# Mutations in a minibinder against molybdenum cofactor biosynthesis protein B

The target was molybdenum cofactor biosynthesis protein B from Pseudomonadota.

Target sequence: MAIDESRQFKPINIALLTVSDTRGPDEDTSGDLLAARIEAAGHKLADRAILRDDADLITAKLNEWIENPDVDAVISTGGPG

Starting binder sequence: SIEEILEELPDGEFAVLIIKGMSAEEAIKESAKQVDEIVKSIEDPELREEAKKRFERAVKVVKENPDDKKKVFRALALAGVAALILLSR

Structure prediction before any mutation:
């Protein structure tokens, strides 16, 4: 019945980070793919950021998401691209 | 499942998934699989070794603080991103 189906699925809020020195929002194919997959799976894209290789900015963003109770998971992506 | 989100990425693309509240044991196991794939793709042997050392240090932090979920998450997430950065150099 519907109770069993609703109890088995729990959508979560996922934040997505792309780390790249070269990519802007129009050039982030991996981020676009992952964002689409998150929503297709029934989860929520809670936040999305593209950051350059800057340790302070990356650490600050991750700490922001760690402290945000509405973020359940983080996916980070990158590559030579 | 959430892990299916990361399957079959385009060639040369990698991702790391860290879930808040995961047990330390599960978080290490899942992160190790993801980081190992990234490390294998790093061509420069010095950068490859650096990525491995950073992950090993993160695992030590997690093992020493298994009940501190924020510290577990932070250590593994930072090590995963470091591997992605070193791959891109």
């Amino acid at each position: 019945m519907a109770i069993d189906e609703s109890r088995q699925f729990k959508p979560i809020n996922i934040a997505l980070l792309t780390v790249s020195d070269t990519r802007g929002p129009d050039e982030d194919t991996s981020g676009d793919l992952l964002a689409a997959r998150i929503e297709a799976a029934g989860h929520k894209l809670a936040d999305r950021a593209i950051l350059r290789d800057d340790a302070d900015l990356i650490t600050a963003k991750l700490n922001e998401w760690i402290e945000n109770p509405d973020v359940d998971a983080v996916i980070s992506t990158g590559g030579p691209g | 499942s959430i892990e299916e989100i990361l399957e079959e990425l385009p060639d040369g693309e990698f991702a790391v998934l860290i879930i808040k509240g995961m047990s330390a044991e599960e978080a290490i196991k899942e992160s190790a699989k993801q980081v190992d794939e990234i490390v294998k793709s790093i061509e420069d042997p010095e950068l490859r070794e650096e990525a491995k050392k950073r992950f090993e240090r993160a695992v030590k932090v997690v093992k020493e603080n298994p009940d501190d979920k924020k510290k577990v998450f932070r250590a593994l997430a930072l090590a995963g991103v470091a591997a992605l950065i070193l791959l891109s150099r």

All structures and outcomes described here were computed, and none rests on a binding measurement.

## Alanine 15 to leucine and phenylalanine 73 to isoleucine

The first variant, carrying alanine 15 to leucine and phenylalanine 73 to isoleucine, scored far below the starting binder, which remained the working design. On the binder's strand, Ala15 had touched target Thr77, whereas Leu15 made a backbone bond with target Ser76. In binder helix 4, Ile73 kept target Ile66 but lost Val74, and the binder's Ile2 and Leu6 also lost contacts. Either mutation could have disturbed the fit.

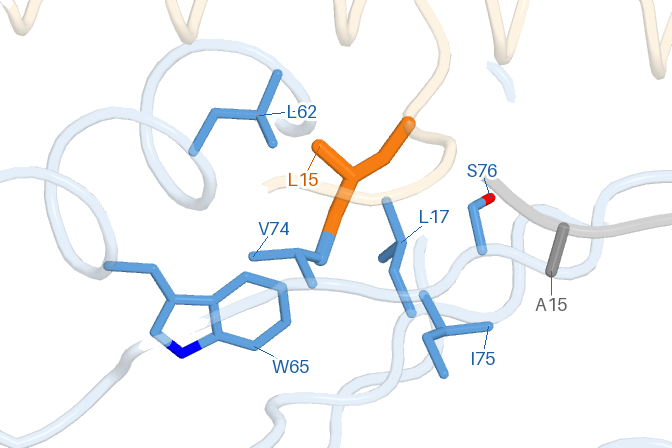
Alanine 15 to leucine near target Val74, Ile75 and Ser76, with the old binder laid onto the new pose, the old side chain gray, the new one orange and target residues blue. These views use one predicted model apiece and draw its polar contacts as dashes; only those that persist from model to model count as bonds in the text.

## Phenylalanine 14 to proline

Mutating phenylalanine 14 to proline lowered predicted affinity. This strand residue kept its hydrogen bond to target Thr77 but lost its backbone pairing with Gly78. Proline has no amide hydrogen to donate, which probably made it a poor fit for the strand.

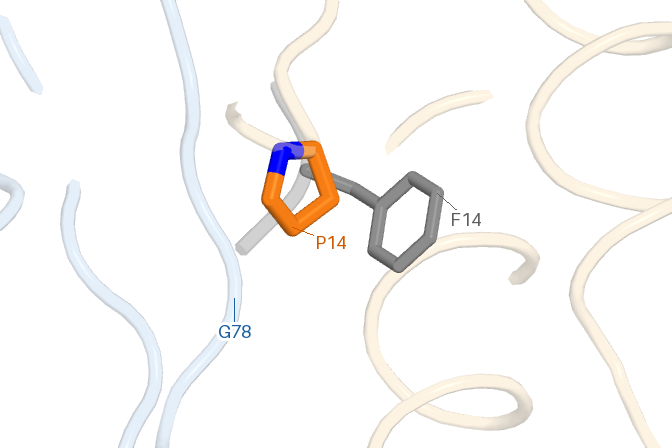
Phenylalanine 14 to proline beside target Gly78.

## Glutamate 13 to threonine and leucine 17 to isoleucine

Glutamate 13 to threonine with leucine 17 to isoleucine left predicted affinity about level, and neither was kept. The binder's loop residue Glu13 had formed a salt bridge with target Arg23 and a hydrogen bond with Ser30, both absent with threonine. On the strand, Ile17 added target Ala73 to its contact with Ile75. The effects may have cancelled, or both may have been small.

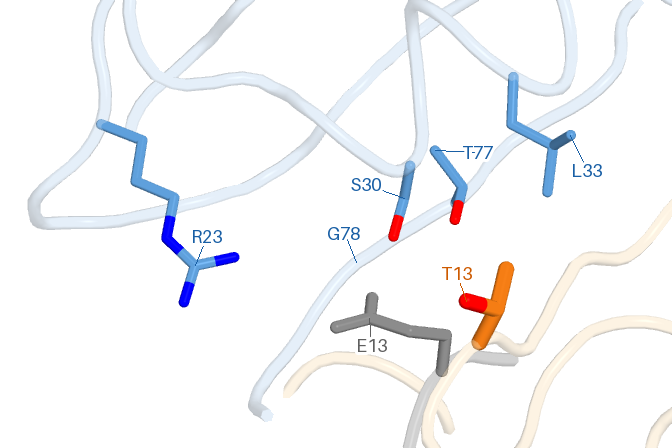
Glutamate 13 to threonine near target Arg23, Ser30, Leu33 and Thr77.

## Leucine 6 to valine and leucine 78 to glutamate

The variant with leucine 6 to valine and leucine 78 to glutamate scored alongside the working design. In binder helix 1, the shorter Val6 still reached target Ile75. In helix 4, Glu78 exchanged nonpolar contact with target Thr59 and Leu62 for a hydrogen bond to Thr59.

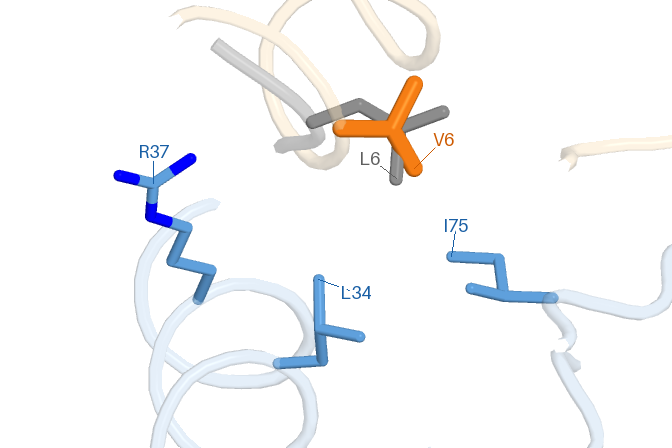
Leucine 6 to valine near target Leu34, Arg37 and Ile75.

## Valine 16 to serine and arginine 74 to serine

With valine 16 to serine and arginine 74 to serine, the binder was predicted to bind worse. Its Ser16 preserved the backbone pairing with target Ser76, although serine favors strands less than valine does. In helix 4, Arg74 had hydrogen-bonded to target Asn63 and rested against Ile66, both of which serine only grazed. Either change could explain the decline.

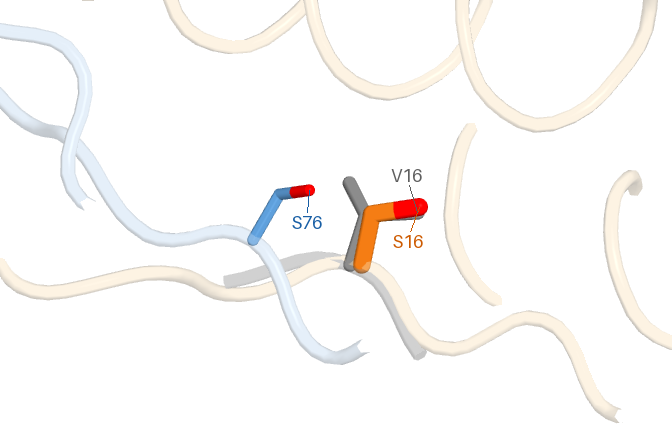
Valine 16 to serine beside target Ser76.

## Glutamate 13 to tyrosine and isoleucine 18 to tryptophan

Predicted affinity was much lower after glutamate 13 to tyrosine and isoleucine 18 to tryptophan. Binder Tyr13 left target Arg23 and Ser30 for Pro80, while Trp18 spread across target Ile66 and Val71 to Val74. New backbone bonds from binder Ala15 and Leu17 suggested that the strand had shifted, and binder Ile5 lost its hydrogen bond to target Arg37. The added bulk may have displaced the binder.

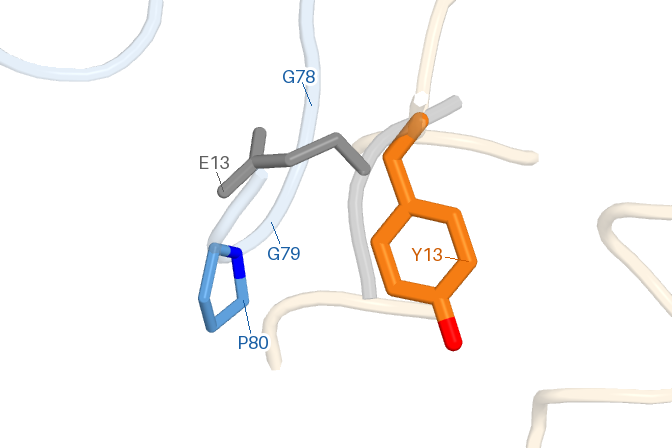
Glutamate 13 to tyrosine near target Gly78, Gly79 and Pro80, with the old binder laid onto the new pose.

## Valine 16 to alanine and lysine 20 to arginine

Valine 16 to alanine together with lysine 20 to arginine gave what was expected to be a weaker binder. Just beyond the binder's strand, Lys20 had hydrogen-bonded to the backbone of target Trp65, Ile66, Asn68 and Val71. Arginine retained these bonds but lay less snugly against Ile66 and Val71. Binder Ala16 still paired with target Ser76, though a small side chain there may again have been a handicap.

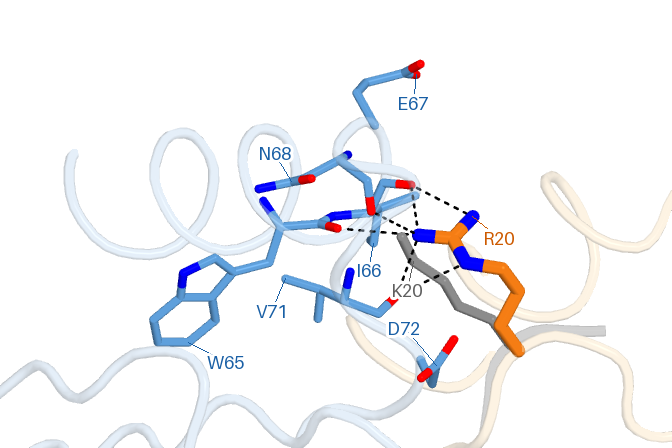
Lysine 20 to arginine among target Trp65, Ile66, Asn68, Val71 and Asp72.

## Glutamate 7 to aspartate

Glutamate 7 to aspartate made no clear difference to predicted binding. This loop residue bonded to target Arg37 through its own backbone, which a shorter side chain left available. The salt bridge between binder Glu13 and target Arg23 disappeared without evident cost.

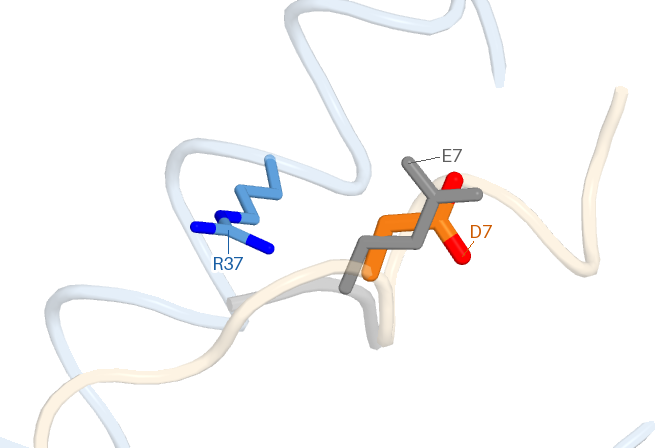
Glutamate 7 to aspartate beside target Arg37.

## Leucine 78 to glutamate

Tested alone, leucine 78 to glutamate scored about the same as the working design. A hydrogen bond to target Thr59 again replaced the leucine's contacts with Thr59 and Leu62, suggesting an even trade.

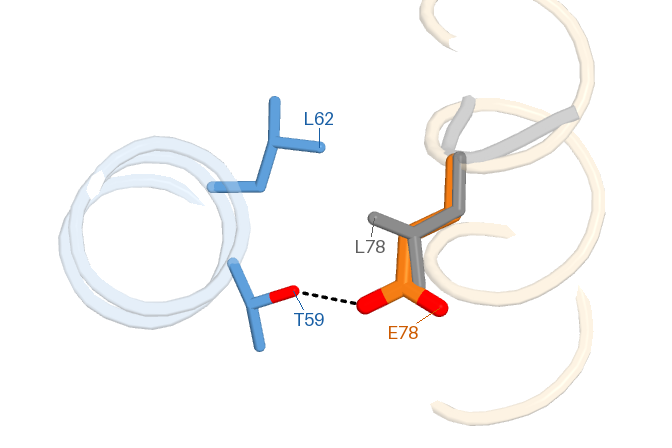
Leucine 78 to glutamate near target Thr59 and Leu62.

## Glutamate 13 to threonine and lysine 20 to histidine

The binder bearing glutamate 13 to threonine and lysine 20 to histidine was predicted to bind far worse. Its Thr13 again lacked the glutamate's polar contacts, and His20 lost the lysine's whole network, merely brushing target Lys10. The strand slipped by two residues, so that binder Phe14 took over the pairing with target Ser76. Since Thr13 had been tolerated earlier, the likelier cause was histidine, which is shorter than lysine and mostly uncharged.

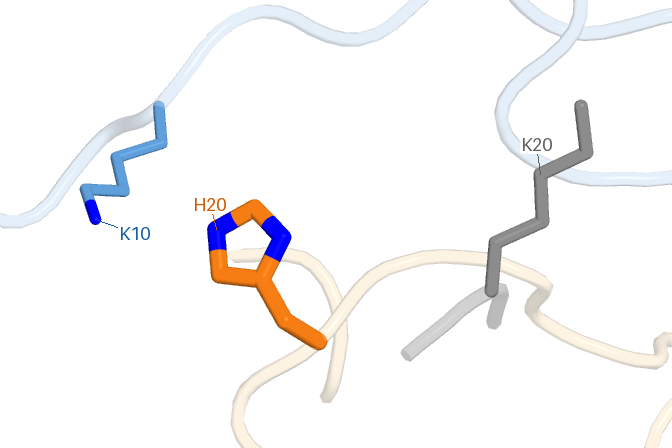
Lysine 20 to histidine near target Lys10, with the old binder laid onto the new pose.

## Glutamate 7 to valine and glutamate 13 to glycine

Predicted affinity was essentially unchanged by glutamate 7 to valine and glutamate 13 to glycine. Binder Val7 maintained the backbone bond to target Arg37, while Gly13 gave up the interactions with target Arg23 and Ser30. Neither glutamate side chain therefore appeared essential.

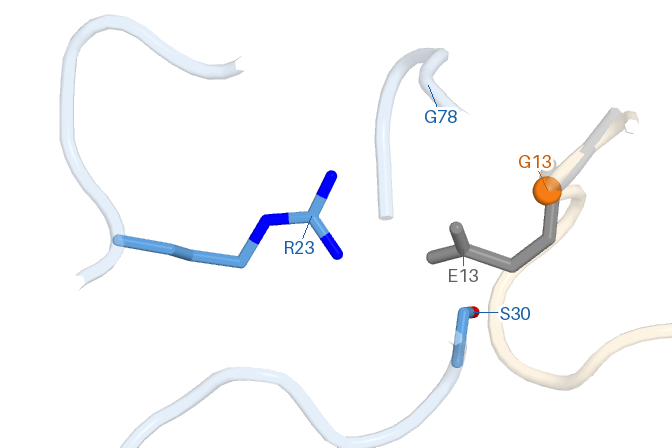
Glutamate 13 to glycine near target Arg23, Ser30 and Gly78.

## Lysine 70 to leucine and valine 81 to tyrosine

Lysine 70 to leucine and valine 81 to tyrosine, both in helix 4, together scored far below the working design. Binder Leu70 stayed against target Ile66 but could not form the lysine's salt bridge with Glu67. Binder Tyr81 kept target Ile58, reached Val19 and hydrogen-bonded to Asp53. The lost charge pair, or crowding by the ring, may have outweighed these gains.

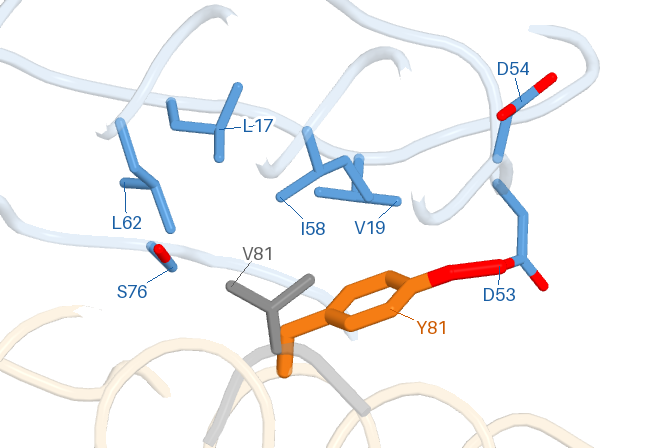
Valine 81 to tyrosine near target Val19, Asp53 and Ile58.

## Alanine 15 to valine and alanine 77 to valine

The variant combining alanine 15 to valine and alanine 77 to valine had lower predicted affinity. Binder Val15 touched target Leu34 and Ile75 instead of Thr77, and Val77, in helix 4, added target Val74 to its contact with Leu62. As with Leu15, the binder's Ile2 and Leu6 lost contacts, hinting that bulk at position 15 pushed helix 1 aside.

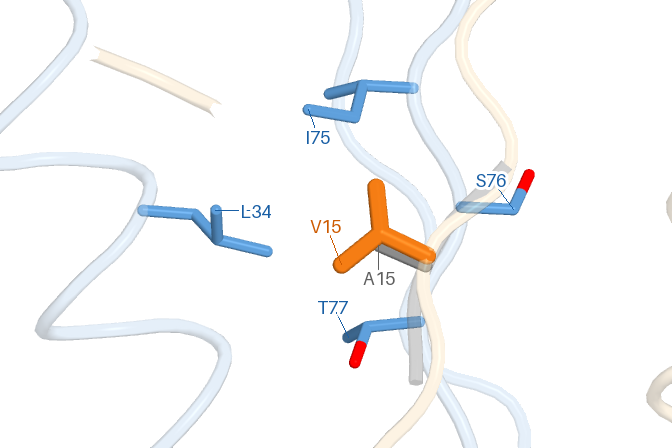
Alanine 15 to valine among target Leu34, Ile75, Ser76 and Thr77.

## Phenylalanine 14 to glutamine

Phenylalanine 14 to glutamine was predicted to bind better and became the working design. Unlike proline, glutamine preserved the backbone bonds to both target Thr77 and Gly78. Binder Glu13 now lay against target Gly78 and Gly79, and Leu9 against Ser30, although Ile2 and Pro10 lost contacts. Glutamine gained no partner itself, so it may have helped by letting the preceding loop settle.

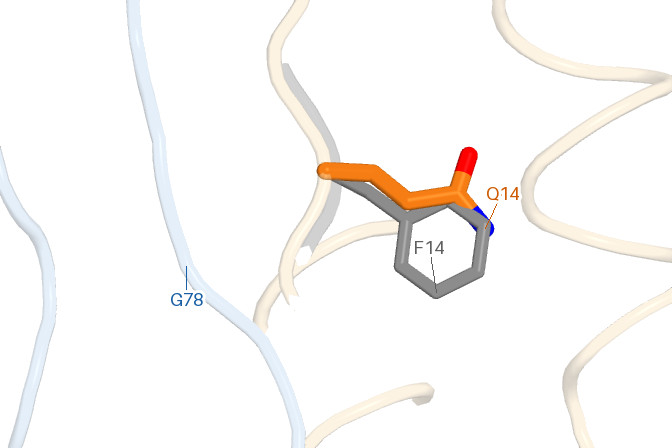
Phenylalanine 14 to glutamine beside target Gly78.

## Glutamate 8 to lysine

Glutamate 8 to lysine scored level with the new working design and was not retained. This loop position bonded to target Arg37 through its backbone before and after, which probably explained why reversing the charge mattered so little.

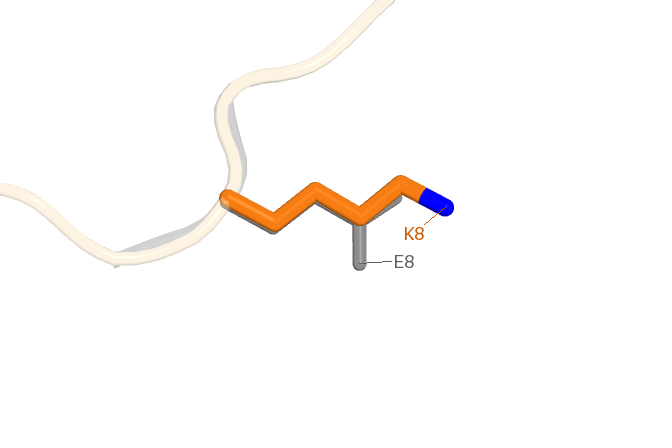
Glutamate 8 to lysine, with no target residue close enough to be drawn.

## Glutamate 13 to aspartate and valine 16 to phenylalanine

Predicted affinity was higher with glutamate 13 to aspartate and valine 16 to phenylalanine, and both entered the working design. Binder Asp13 kept the bonds to target Arg23 and Ser30 and added one to the backbone of Gly81, suggesting that the shorter acid suited this glycine-rich loop. Binder Phe16 retained the backbone pairing with target Ser76 but lost the valine's close side-chain contact with it. The gain could not be assigned to either mutation alone.

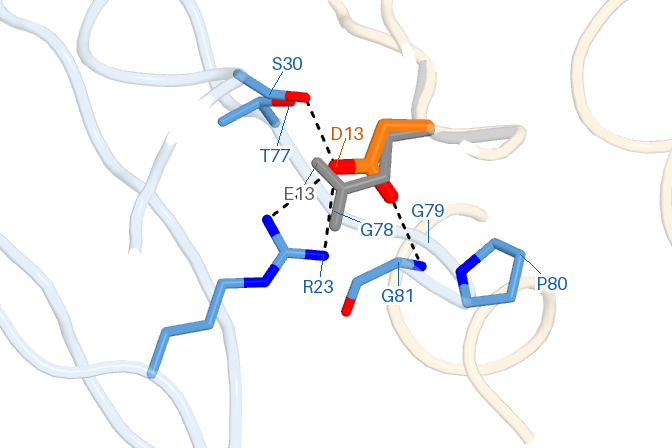
Glutamate 13 to aspartate among target Arg23, Ser30 and Gly78 to Gly81.

## Aspartate 13 to leucine and leucine 87 to isoleucine

Aspartate 13 to leucine with leucine 87 to isoleucine was expected to yield a weaker binder. Its Leu13 still touched target Ser30 but could make none of the aspartate's polar bonds. Near the end of helix 4, Ile87 lost the leucine's hold on target Gly79 and Pro80, and binder Gln14 no longer paired with Gly78. Both mutations probably loosened the grip on the same target loop.

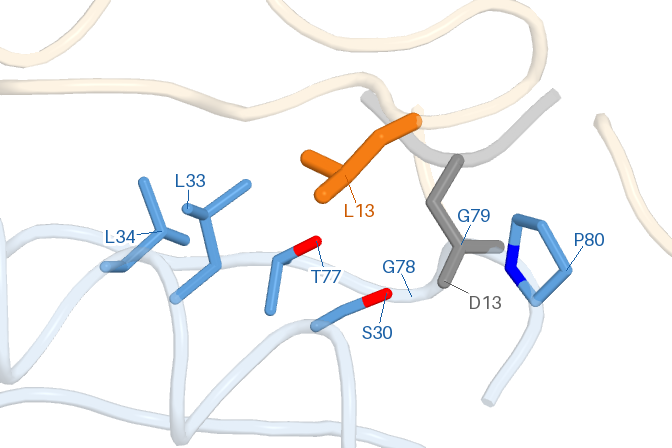
Aspartate 13 to leucine near target Ser30 and Gly78 to Pro80.

## Leucine 9 to phenylalanine

Leucine 9 to phenylalanine neither raised nor lowered predicted affinity appreciably. Both side chains lay against target Ser30 and Leu34, so this loop position seemed to accommodate a ring without profiting from it.

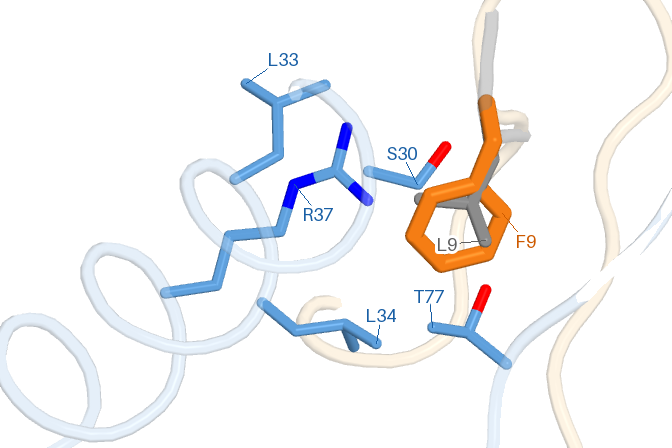
Leucine 9 to phenylalanine near target Ser30, Leu33 and Leu34.

## Leucine 78 to arginine

The leucine 78 to arginine variant scored on a par with the working design and was not kept. Like glutamate, arginine swapped contact with target Leu62 for a hydrogen bond to Thr59, suggesting that this position tolerated either charge.

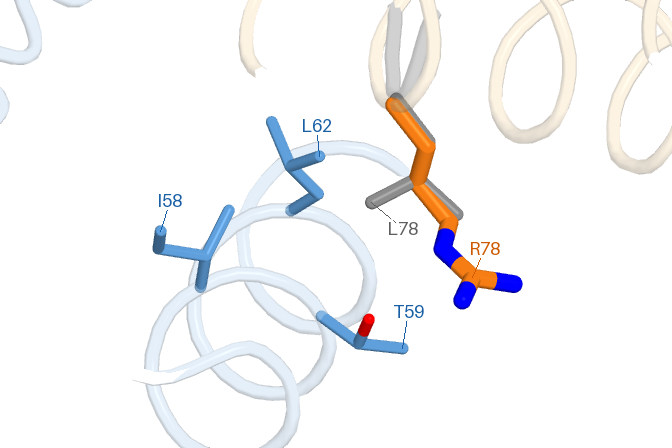
Leucine 78 to arginine near target Ile58, Thr59 and Leu62.

## The final design

The best design carried glutamate 13 to aspartate, phenylalanine 14 to glutamine and valine 16 to phenylalanine. It was predicted to bind far better than the starting binder, and its interface was modelled with confidence.

Final binder sequence: SIEEILEELPDGDQAFLIIKGMSAEEAIKESAKQVDEIVKSIEDPELREEAKKRFERAVKVVKENPDDKKKVFRALALAGVAALILLSR

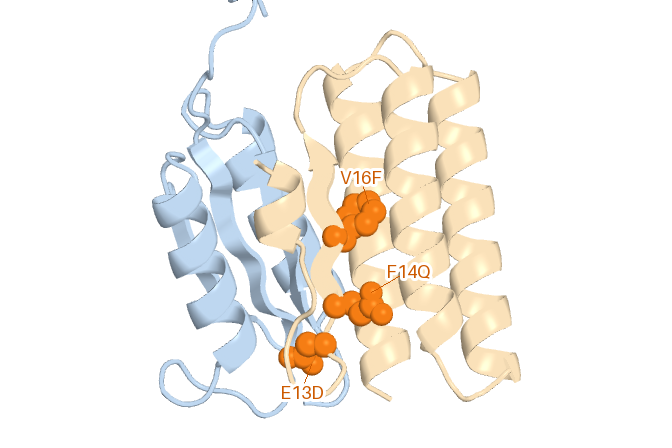
The final complex, with the target pale blue, the binder pale orange and side chains that differ from the start shown as orange spheres.

## What the target wants from a binder

The predictions favored a binder strand whose residues 14, 16, 18 and 20 paired with target Gly78, Ser76, Val74 and Asp72. Glutamine was preferred at binder position 14, and lysine at 20, where it reached the target backbone from Trp65 to Val71. Aspartate at 13, facing target Arg23, Ser30 and Gly81, was favored in combination with phenylalanine at 16.

On one side of the strand, binder Ile5, Leu6 and Leu9 supplied nonpolar contacts around target Leu34, Ile38 and Ile75. On the other, helix 4 presented Phe73, Ala77, Val81 and Leu87 to target Ile66, Leu62, Ile58 and Pro80, while binder Lys70 and Arg74 met target Glu67 and Asn63. Binder positions 7, 8 and 78 accepted varied side chains.

The predictions disfavored proline at binder position 14. On evidence from paired mutations only, they also argued against enlarging positions 15, 18, 77 or 81, shrinking 16, and replacing Lys20, Lys70, Phe73, Arg74 or Leu87. Extra contacts from a bulky side chain did not by themselves bring higher predicted affinity, and most of the largest predicted losses came with a shift in strand pairing.